A nanobody sits against a type II toxin-antitoxin system ParE-like toxin domain-containing protein from Bacillota. The structures and binding changes that follow are a computer model's assessments of predicted interfaces, not measurements.

Target sequence: MMYKAVLLPRAEKQLRKLKDRGLIQEFRECLREICEQPSRKSKVGDLQGVWAHGFSYRGVSYRVAYFLDREKQTVYVIGLGSHEGFWEEIKRYLK

Starting nanobody: EVQLVESGGGVVQPGGSLRLSCVASRIGYRLLQMAWYRQTPGNQRDWLATILTGGYTEYADSVKGRFTVSRDNAKNTVYLQMNSLRPEDTALYYCRDKLNGYWGQGTLVTVSS

Predicted starting complex, target first:
């Protein structure tokens, strides 16, 4: 059963700022994979309740961070990115 | 080891308003993914609203426009403002930590003419 994805405002803005069509397609595929099996992806160890899934594109590693609601079958996408400091930005958002 | 405690329930007339509060017992406990539910006798608990730590909110169609969920992180509290109450809103209201699975004990709201 496929989950619904909700892009939270920060994640939506991040996606809309991307210019590389191939990268945008990779993020869309990543979101599809998350929605197919969201509880089969990596938990972020020191960020209770945050999940992550990622991919590599042109030598760069990218991540998507999200909350999971199993009852409502919904994935709330918190943020996406590749840069060192991605997890620090996610931690700040969760504060 | 963490307790969620609801308060603010009571008896009101149709068209009235109530504000429910949900507080976590431990100072510093993070309210990352919180929700409000209600339950009538003989039925399962129905989801009403969700509030995430960044301020994102989501509502069931049955309460959209009448109920507002909010949070005060300094007081470690989540609120449910209920306006334009109807007799069918009569229920036991619960807050829930969706991340850790904790439920509060519930607060009763009765809307009667």
């Amino acid at each position: 059963m496929m989950y619904k994805a909700v892009l939270l405002p920060r994640a939506e803005k991040q996606l809309r700022k991307l210019k590389d069509r191939g990268l945008i397609q990779e993020f869309r595929e990543c979101l599809r994979e998350i929605c197919e099996q969201p509880s089969r992806k990596s938990k972020v160890g020191d960020l209770q309740g945050v999940w992550a899934h990622g991919f590599s594109y042109r030598g760069v590693s990218y991540r998507v961070a999200y909350f999971l609601d199993r009852e409502k079958q919904t994935v709330y996408v918190i943020g996406l990115g590749s840069h060192e400091g991605f997890w620090e930005e996610i931690k700040r958002y969760l504060k | 080891e963490v307790q969620l405690v609801e308060s603010g329930g009571g008896v009101v007339q149709p068209g009235g308003s109530l504000r429910l509060s949900c507080v976590a017992s431990r100072i510093g406990y993070r309210l990352l993914q919180m929700a409000w539910y209600r339950q009538t006798p003989g039925n399962q608990r129905d989801w009403l609203a969700t509030i995430l730590t960044g301020g994102y909110t989501e509502y069931a169609d049955s309460v959209k426009g009448r109920f507002t969920v909010s949070r005060d992180n300094a007081k470690n509290t989540v609120y449910l403002q209920m306006n334009s109450l109807r007799p069918e809103d009569t229920a036991l209201y619960y807050c829930r930590d969706k991340l850790n699975g904790y439920w509060g004990q519930g607060t009763l709201v009765t809307v009667s003419s």

Numbering runs sequentially along each chain rather than following an antibody scheme. The binder's CDR2 lies across the target's strands, with L52, T53 and Y56 covering a hydrophobic patch of V6, L8, F67 and Y76. From CDR1, L32 touches the target's F67, while R30 and Q33 hydrogen bond to the backbone of L94 and L68, respectively. From CDR3, R96 and K98 form salt bridges with the acidic pair D69 and E71, and L99 and N100 reach the target's Q48 loop.

Each mutant is built on and compared with the best design so far, called the template. Substitutions are always in the binder.

What happens with R30M/L32Y/E58M? Predicted binding is far weaker. The mutant cannot be placed reliably, so its contacts are unknown. Methionine cannot reproduce the side-chain hydrogen bonds from R30 to the target's L94 or from E58 to Y76, and tyrosine adds bulk beside F67. Any of these could contribute.

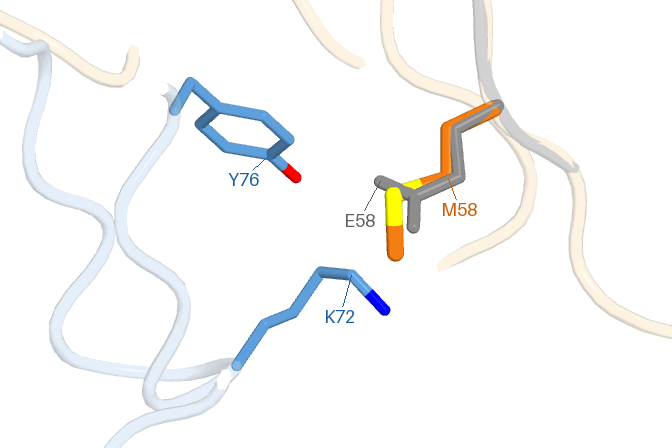
E58M is overlaid on the earlier design's pose near the target's K72 and Y76, with the old side chain gray, the new one orange and target residues blue. Only one of the repeated predictions is pictured each time, with dashes for its possible hydrogen bonds; the text goes by what most predictions agree on, which may be fewer bonds.

How does N100Q in CDR3 fare? Predicted binding is essentially unchanged, and the template stays. The longer amide only grazes the target's Q48, where asparagine makes a hydrogen bond, and the binder's L32 loses contact with F67. Neither interaction seems essential here.

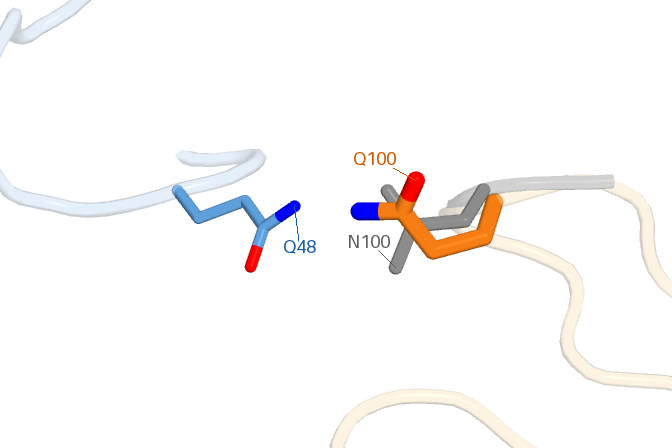
N100Q is shown with the target's Q48.

What about G54S in CDR2? The mutant is predicted to bind more weakly. Serine rests against the target's Y93, which glycine merely brushes, so an added contact is no guarantee of a gain. Perhaps this loop needs glycine's backbone freedom.

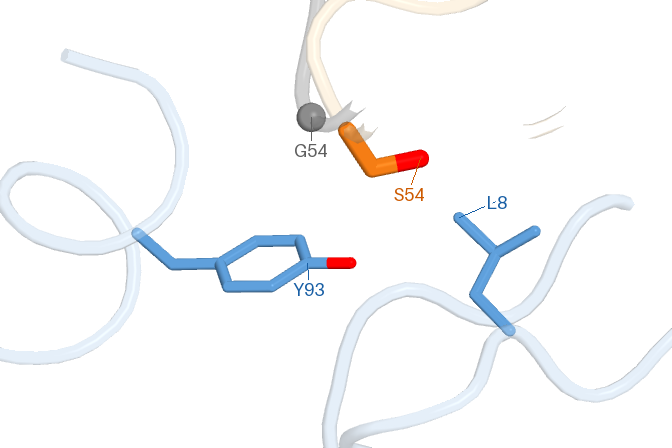
G54S is shown beside the target's L8 and Y93.

Does G28D in CDR1 make a difference? Predicted binding holds level, and the substitution is not kept. Neither residue touches the target consistently, so the new charge presumably faces solvent.

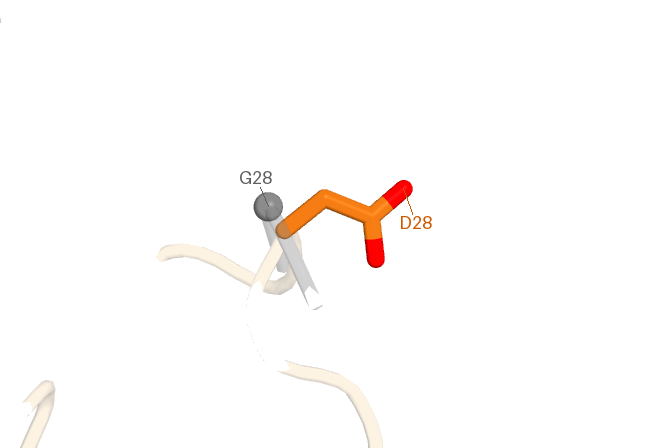
G28D is shown with no target residue close enough to draw.

What does R30G do in the same loop? Predicted binding is stronger, and this becomes the template. Glycine gives up arginine's hydrogen bond to the target's L94 backbone, and the binder's L32 leaves F67. These losses do not explain the gain. Possibly removing a positive charge near the target's lysine-bearing C-terminus helps, or the loop benefits from flexibility.

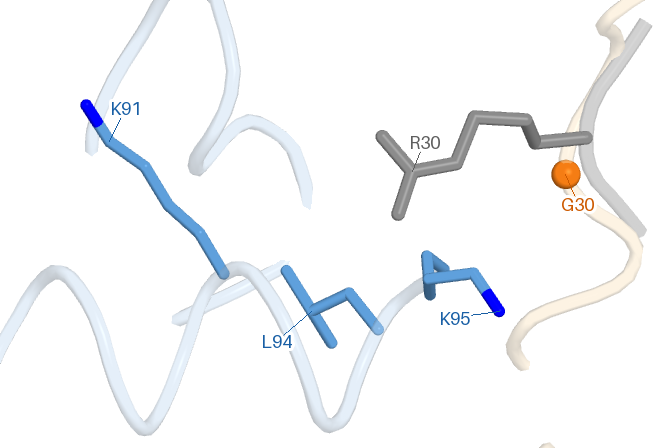
R30G is shown near the target's K91, L94 and K95.

And G55D in CDR2? Predicted binding becomes much weaker. Neither residue has a lasting target contact, but the interface shifts elsewhere. The binder's Q33 loses its hydrogen bond to L68, while Y29 meets the target's L47, L32 regains F67 and E58 pairs with K72. Aspartate may disturb the loop in this setting, though the contacts give no clear cause.

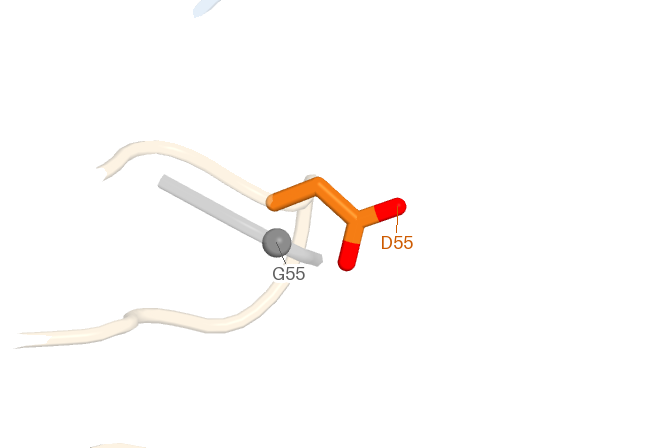
G55D is shown without target residues, as none lies close enough.

What comes of Q33F/L52I/G55D? The combination has stronger predicted binding and becomes the template. F33 trades a backbone hydrogen bond for packing against the target's F67, D69 and Y76. I52 keeps leucine's contacts with L8 and Y76 and adds F67, while D55 lightly touches P9 and Y93. The binder's Y56 also reaches P9, and L99 gains F67 as T53 loses it.

An aromatic ring and a branched hydrocarbon plausibly suit this greasy patch, although neither can be credited separately. The same G55D that hurts alone is accommodated in their company.

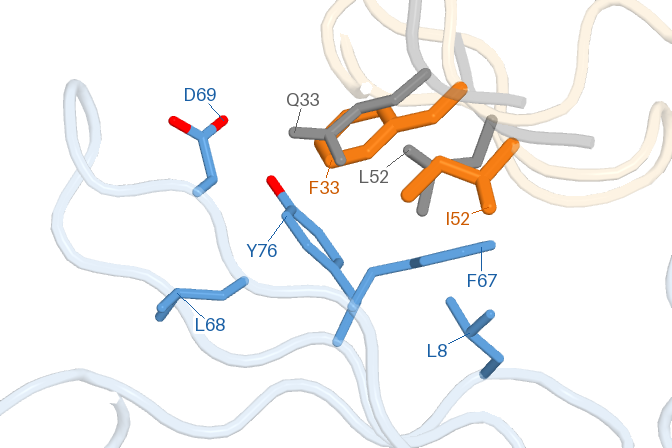
L52I and Q33F are shown among the target's L8, F67, L68, D69 and Y76.

Where does I52M lead? It leads to weaker predicted binding. Methionine still reaches the target's L8 and Y76 but loses F67. The binder's T53 picks up F67 and E58 forms a salt bridge with K72, apparently without compensating. Isoleucine's compact, branched shape probably fits better than a flexible chain.

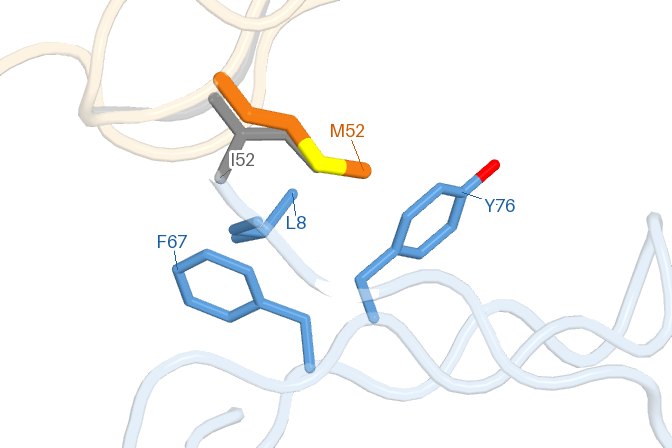
I52M is shown with the target's L8, F67 and Y76.

How does L32Q/K98R/L99T compare? Predicted binding is about the same, so the template stands. In the template, L32 lies against the target's F67 and L94; glutamine leaves F67 but stays on L94 and hydrogen bonds to its backbone. R98 preserves the salt bridges to D69 and E71. T99 keeps G49 and exchanges F67 for Q48. Gains and losses may cancel.

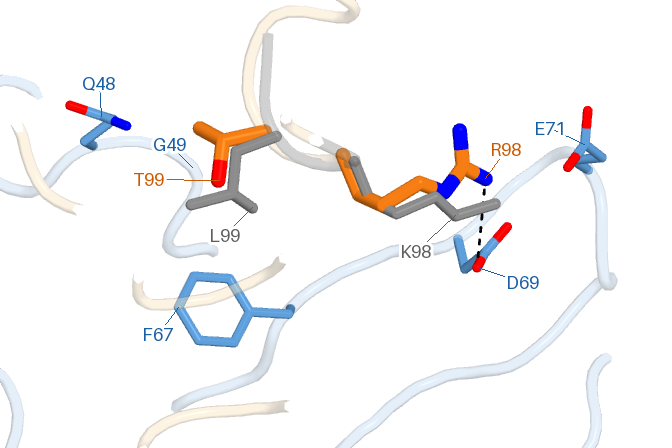
K98R and L99T are shown with the target's Q48, G49, F67, D69 and E71.

What is the effect of Y29I/L32M/N100S? There is no appreciable change in predicted binding, and none is kept. I29 gains a contact with the target's Q48, M32 retains F67 and L94, and S100 loses the hydrogen bond to Q48. Elsewhere, the binder's D55 settles against P9, E58 pairs with K72 and N73 bonds to the K95 backbone. These extra contacts bring no net benefit.

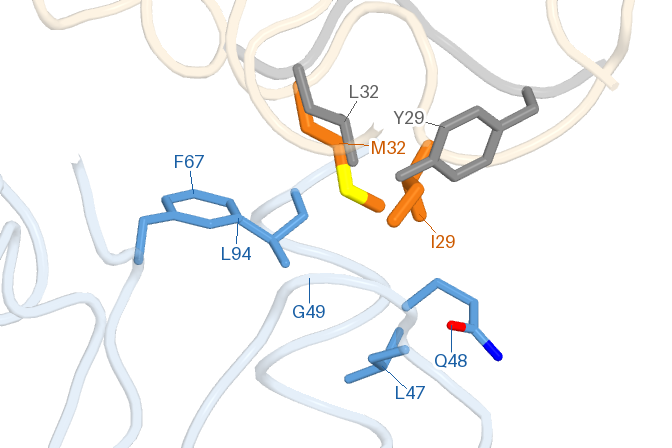
L32M and Y29I are shown near the target's L47, Q48, G49, F67 and L94.

What about Y29F on its own? Predicted binding grows stronger, making this the template. The substitution removes only a hydroxyl, and neither ring keeps a persistent contact with the target. The contacts leave the gain unexplained, though an indirect effect on CDR1 is possible.

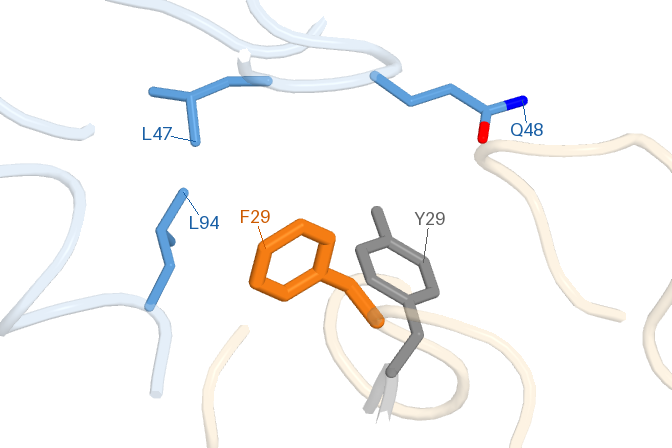
Y29F is shown near the target's L47, Q48 and L94.

How does L32I/D55A/Y56N turn out? The model predicts much weaker binding. I32 keeps the target's F67 and L94. In the current template, D55 nestles against P9 and Y93 and hydrogen bonds to Y93, all of which alanine forfeits. N56 retains L8 but loses V6 and Y76. Hydrogen bonds from the binder's T53 to Y93 and N100 to Q48 also vanish. The CDR2 losses are the likelier cause.

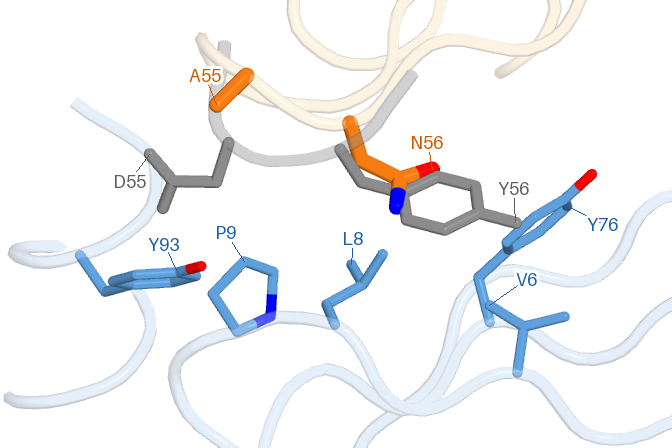
Y56N and D55A are shown with the target's V6, L8, P9, Y76 and Y93.

What happens with F33Y/Y56W/L99Y? Binding is predicted to be far weaker. All three larger side chains keep their old partners. Y33 even adds a hydrogen bond to the target's D69, and Y99 adds one to the Q48 backbone. However, the binder's T53 and D55 lose their bonds to Y93, and N100 loses its bond to Q48. The combined bulk may nudge the loops out of position.

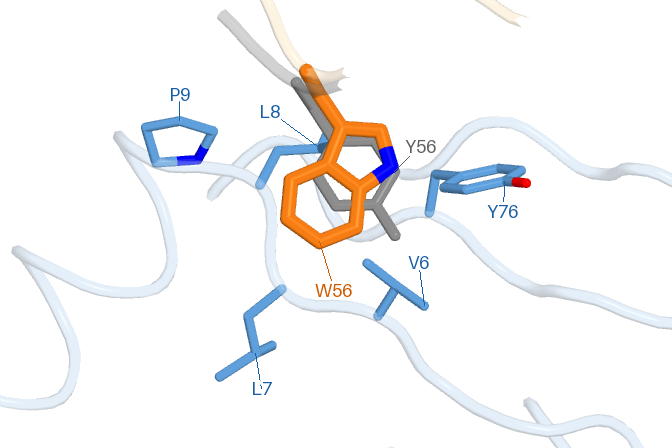
Y56W is shown beside the target's V6, L7, L8, P9 and Y76.

What does the reversion D55G do? Predicted binding is weaker. Glycine loses the target's P9 and Y93, the binder's T53 shifts from Y93 to L94, and N100 no longer bonds to Q48. Aspartate therefore helps in this template despite hurting earlier, probably because it is now placed to accept a hydrogen bond from Y93.

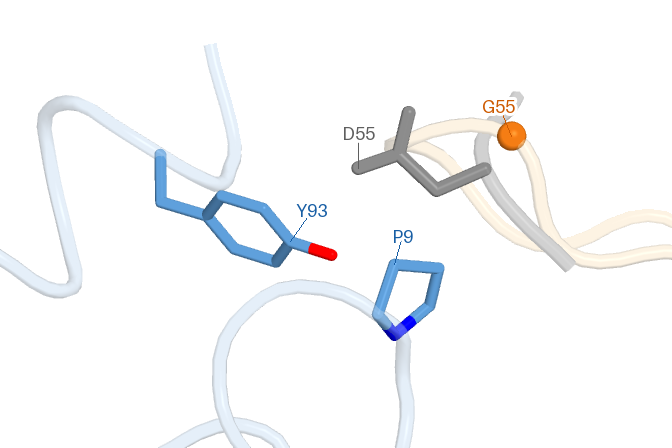
D55G is shown with the target's P9 and Y93.

How does L32F/F33W/K98H perform? Predicted binding weakens sharply. F32 keeps the target's F67 but loses L94, and W33 adds L68 to phenylalanine's contacts. H98, shorter than lysine and mostly uncharged, barely reaches D69 and E71. The binder's Y37 also loses its packing with E71, and T53 gains L94 but loses its bond to Y93. The missing salt bridges are a plausible cause, as is crowding by the rings.

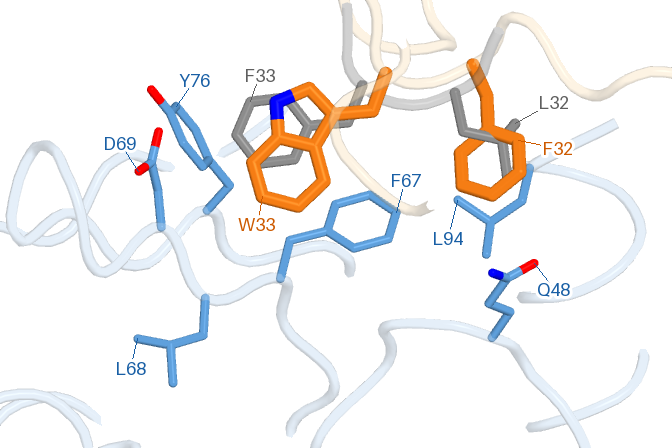
F33W and L32F are shown with the target's Q48, F67, L68, D69, Y76 and L94.

What follows from L32D? Weaker predicted binding follows. Aspartate touches the target's F67 and L94 just as leucine does, so the difference is probably chemical. Neutral glutamine and methionine are tolerated here in combinations, whereas a charge sheds water against these nonpolar groups with nothing to pair with.

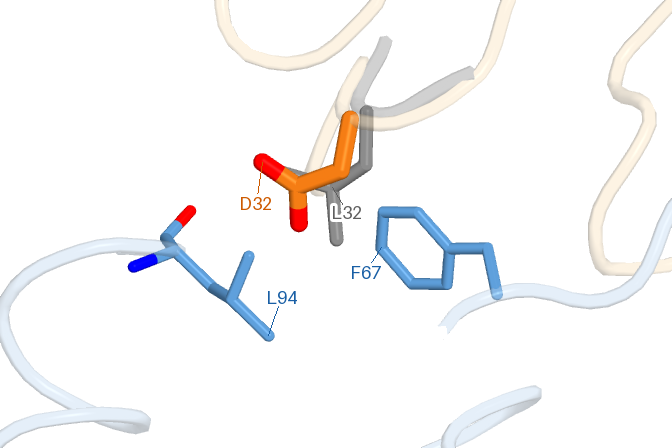
L32D is shown beside the target's F67 and L94.

And I52E? The mutant's predicted binding is far weaker, and no dependable pose emerges. Isoleucine sits among the target's L8, F67 and Y76, so glutamate would presumably bury an unpaired charge in the hydrophobic patch.

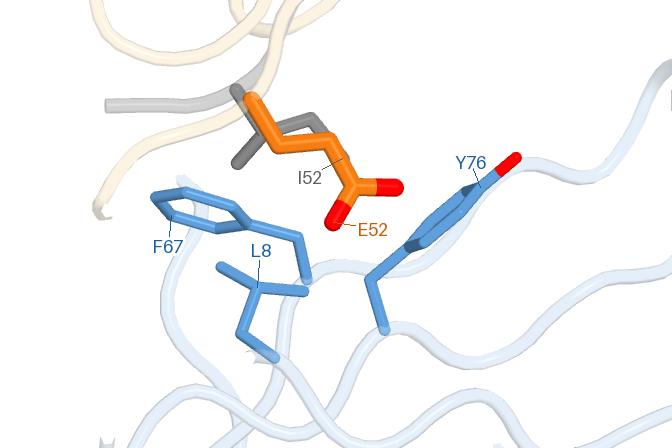
I52E is overlaid on the earlier design's pose, with the target's L8, F67 and Y76.

What does Y56N do by itself? Predicted binding is much weaker. Asparagine touches the target's L8 and P9 but loses V6 and Y76. The binder's T53 moves from Y93 to F67, and D55 loses its hydrogen bond to Y93. Tyrosine's ring seems both to cover the strands and to support its neighbors, and this substitution alone could account for the earlier drop with L32I/D55A/Y56N.

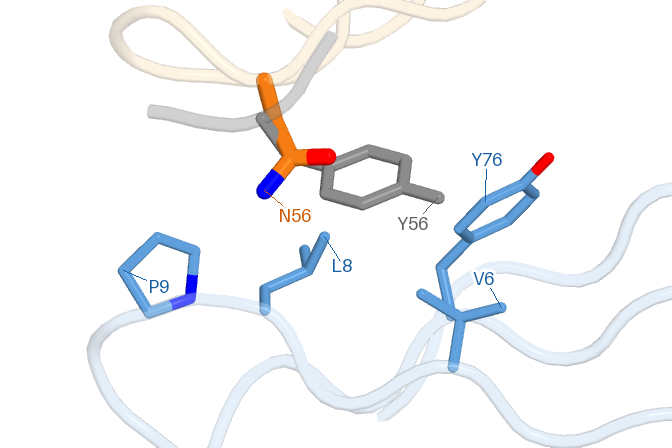
Y56N is shown with the target's V6, L8, P9 and Y76.

The best design overall carries Y29F/R30G/Q33F/L52I/G55D. Its predicted binding is far stronger than that of the starting design, and its interface is modelled with confidence.

Final nanobody: EVQLVESGGGVVQPGGSLRLSCVASRIGFGLLFMAWYRQTPGNQRDWLATIITGDYTEYADSVKGRFTVSRDNAKNTVYLQMNSLRPEDTALYYCRDKLNGYWGQGTLVTVSS

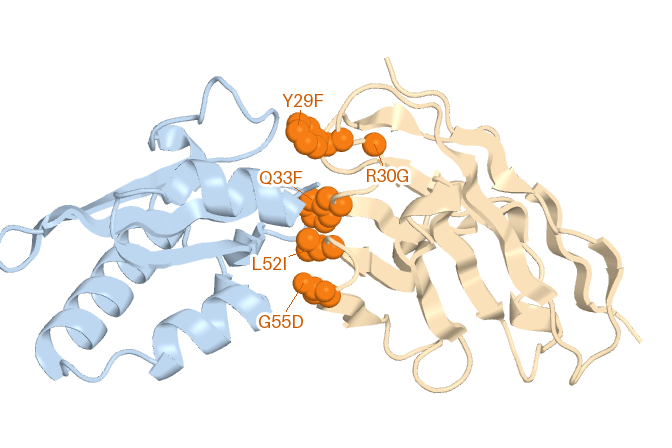
The final complex is shown with the target pale blue, the binder pale orange and the side chains that differ from the start as orange spheres.

What, then, does this target want from a binder? The predictions favor close, nonpolar cover for its V6, L8, F67 and Y76, supplied by the binder's F33, I52 and Y56, with an uncharged residue at 32 beside the target's F67 and L94. With that core in place, they favor D55, which joins T53 in hydrogen bonding to the target's Y93. They also prefer phenylalanine at 29 and glycine at 30 and 54, for less clear reasons.

The target's D69 and E71 appear to suit long, positive side chains like the binder's R96 and K98, though neither is tested alone. The binder's Y37, W47 and E58 likewise retain their contacts with E71, K72 and Y76, respectively, without a separate test. Positions 28 and 100 look tolerant. The predictions argue against acidic residues at 32 or 52, a small polar residue at 56, and enlarging several interface side chains at once.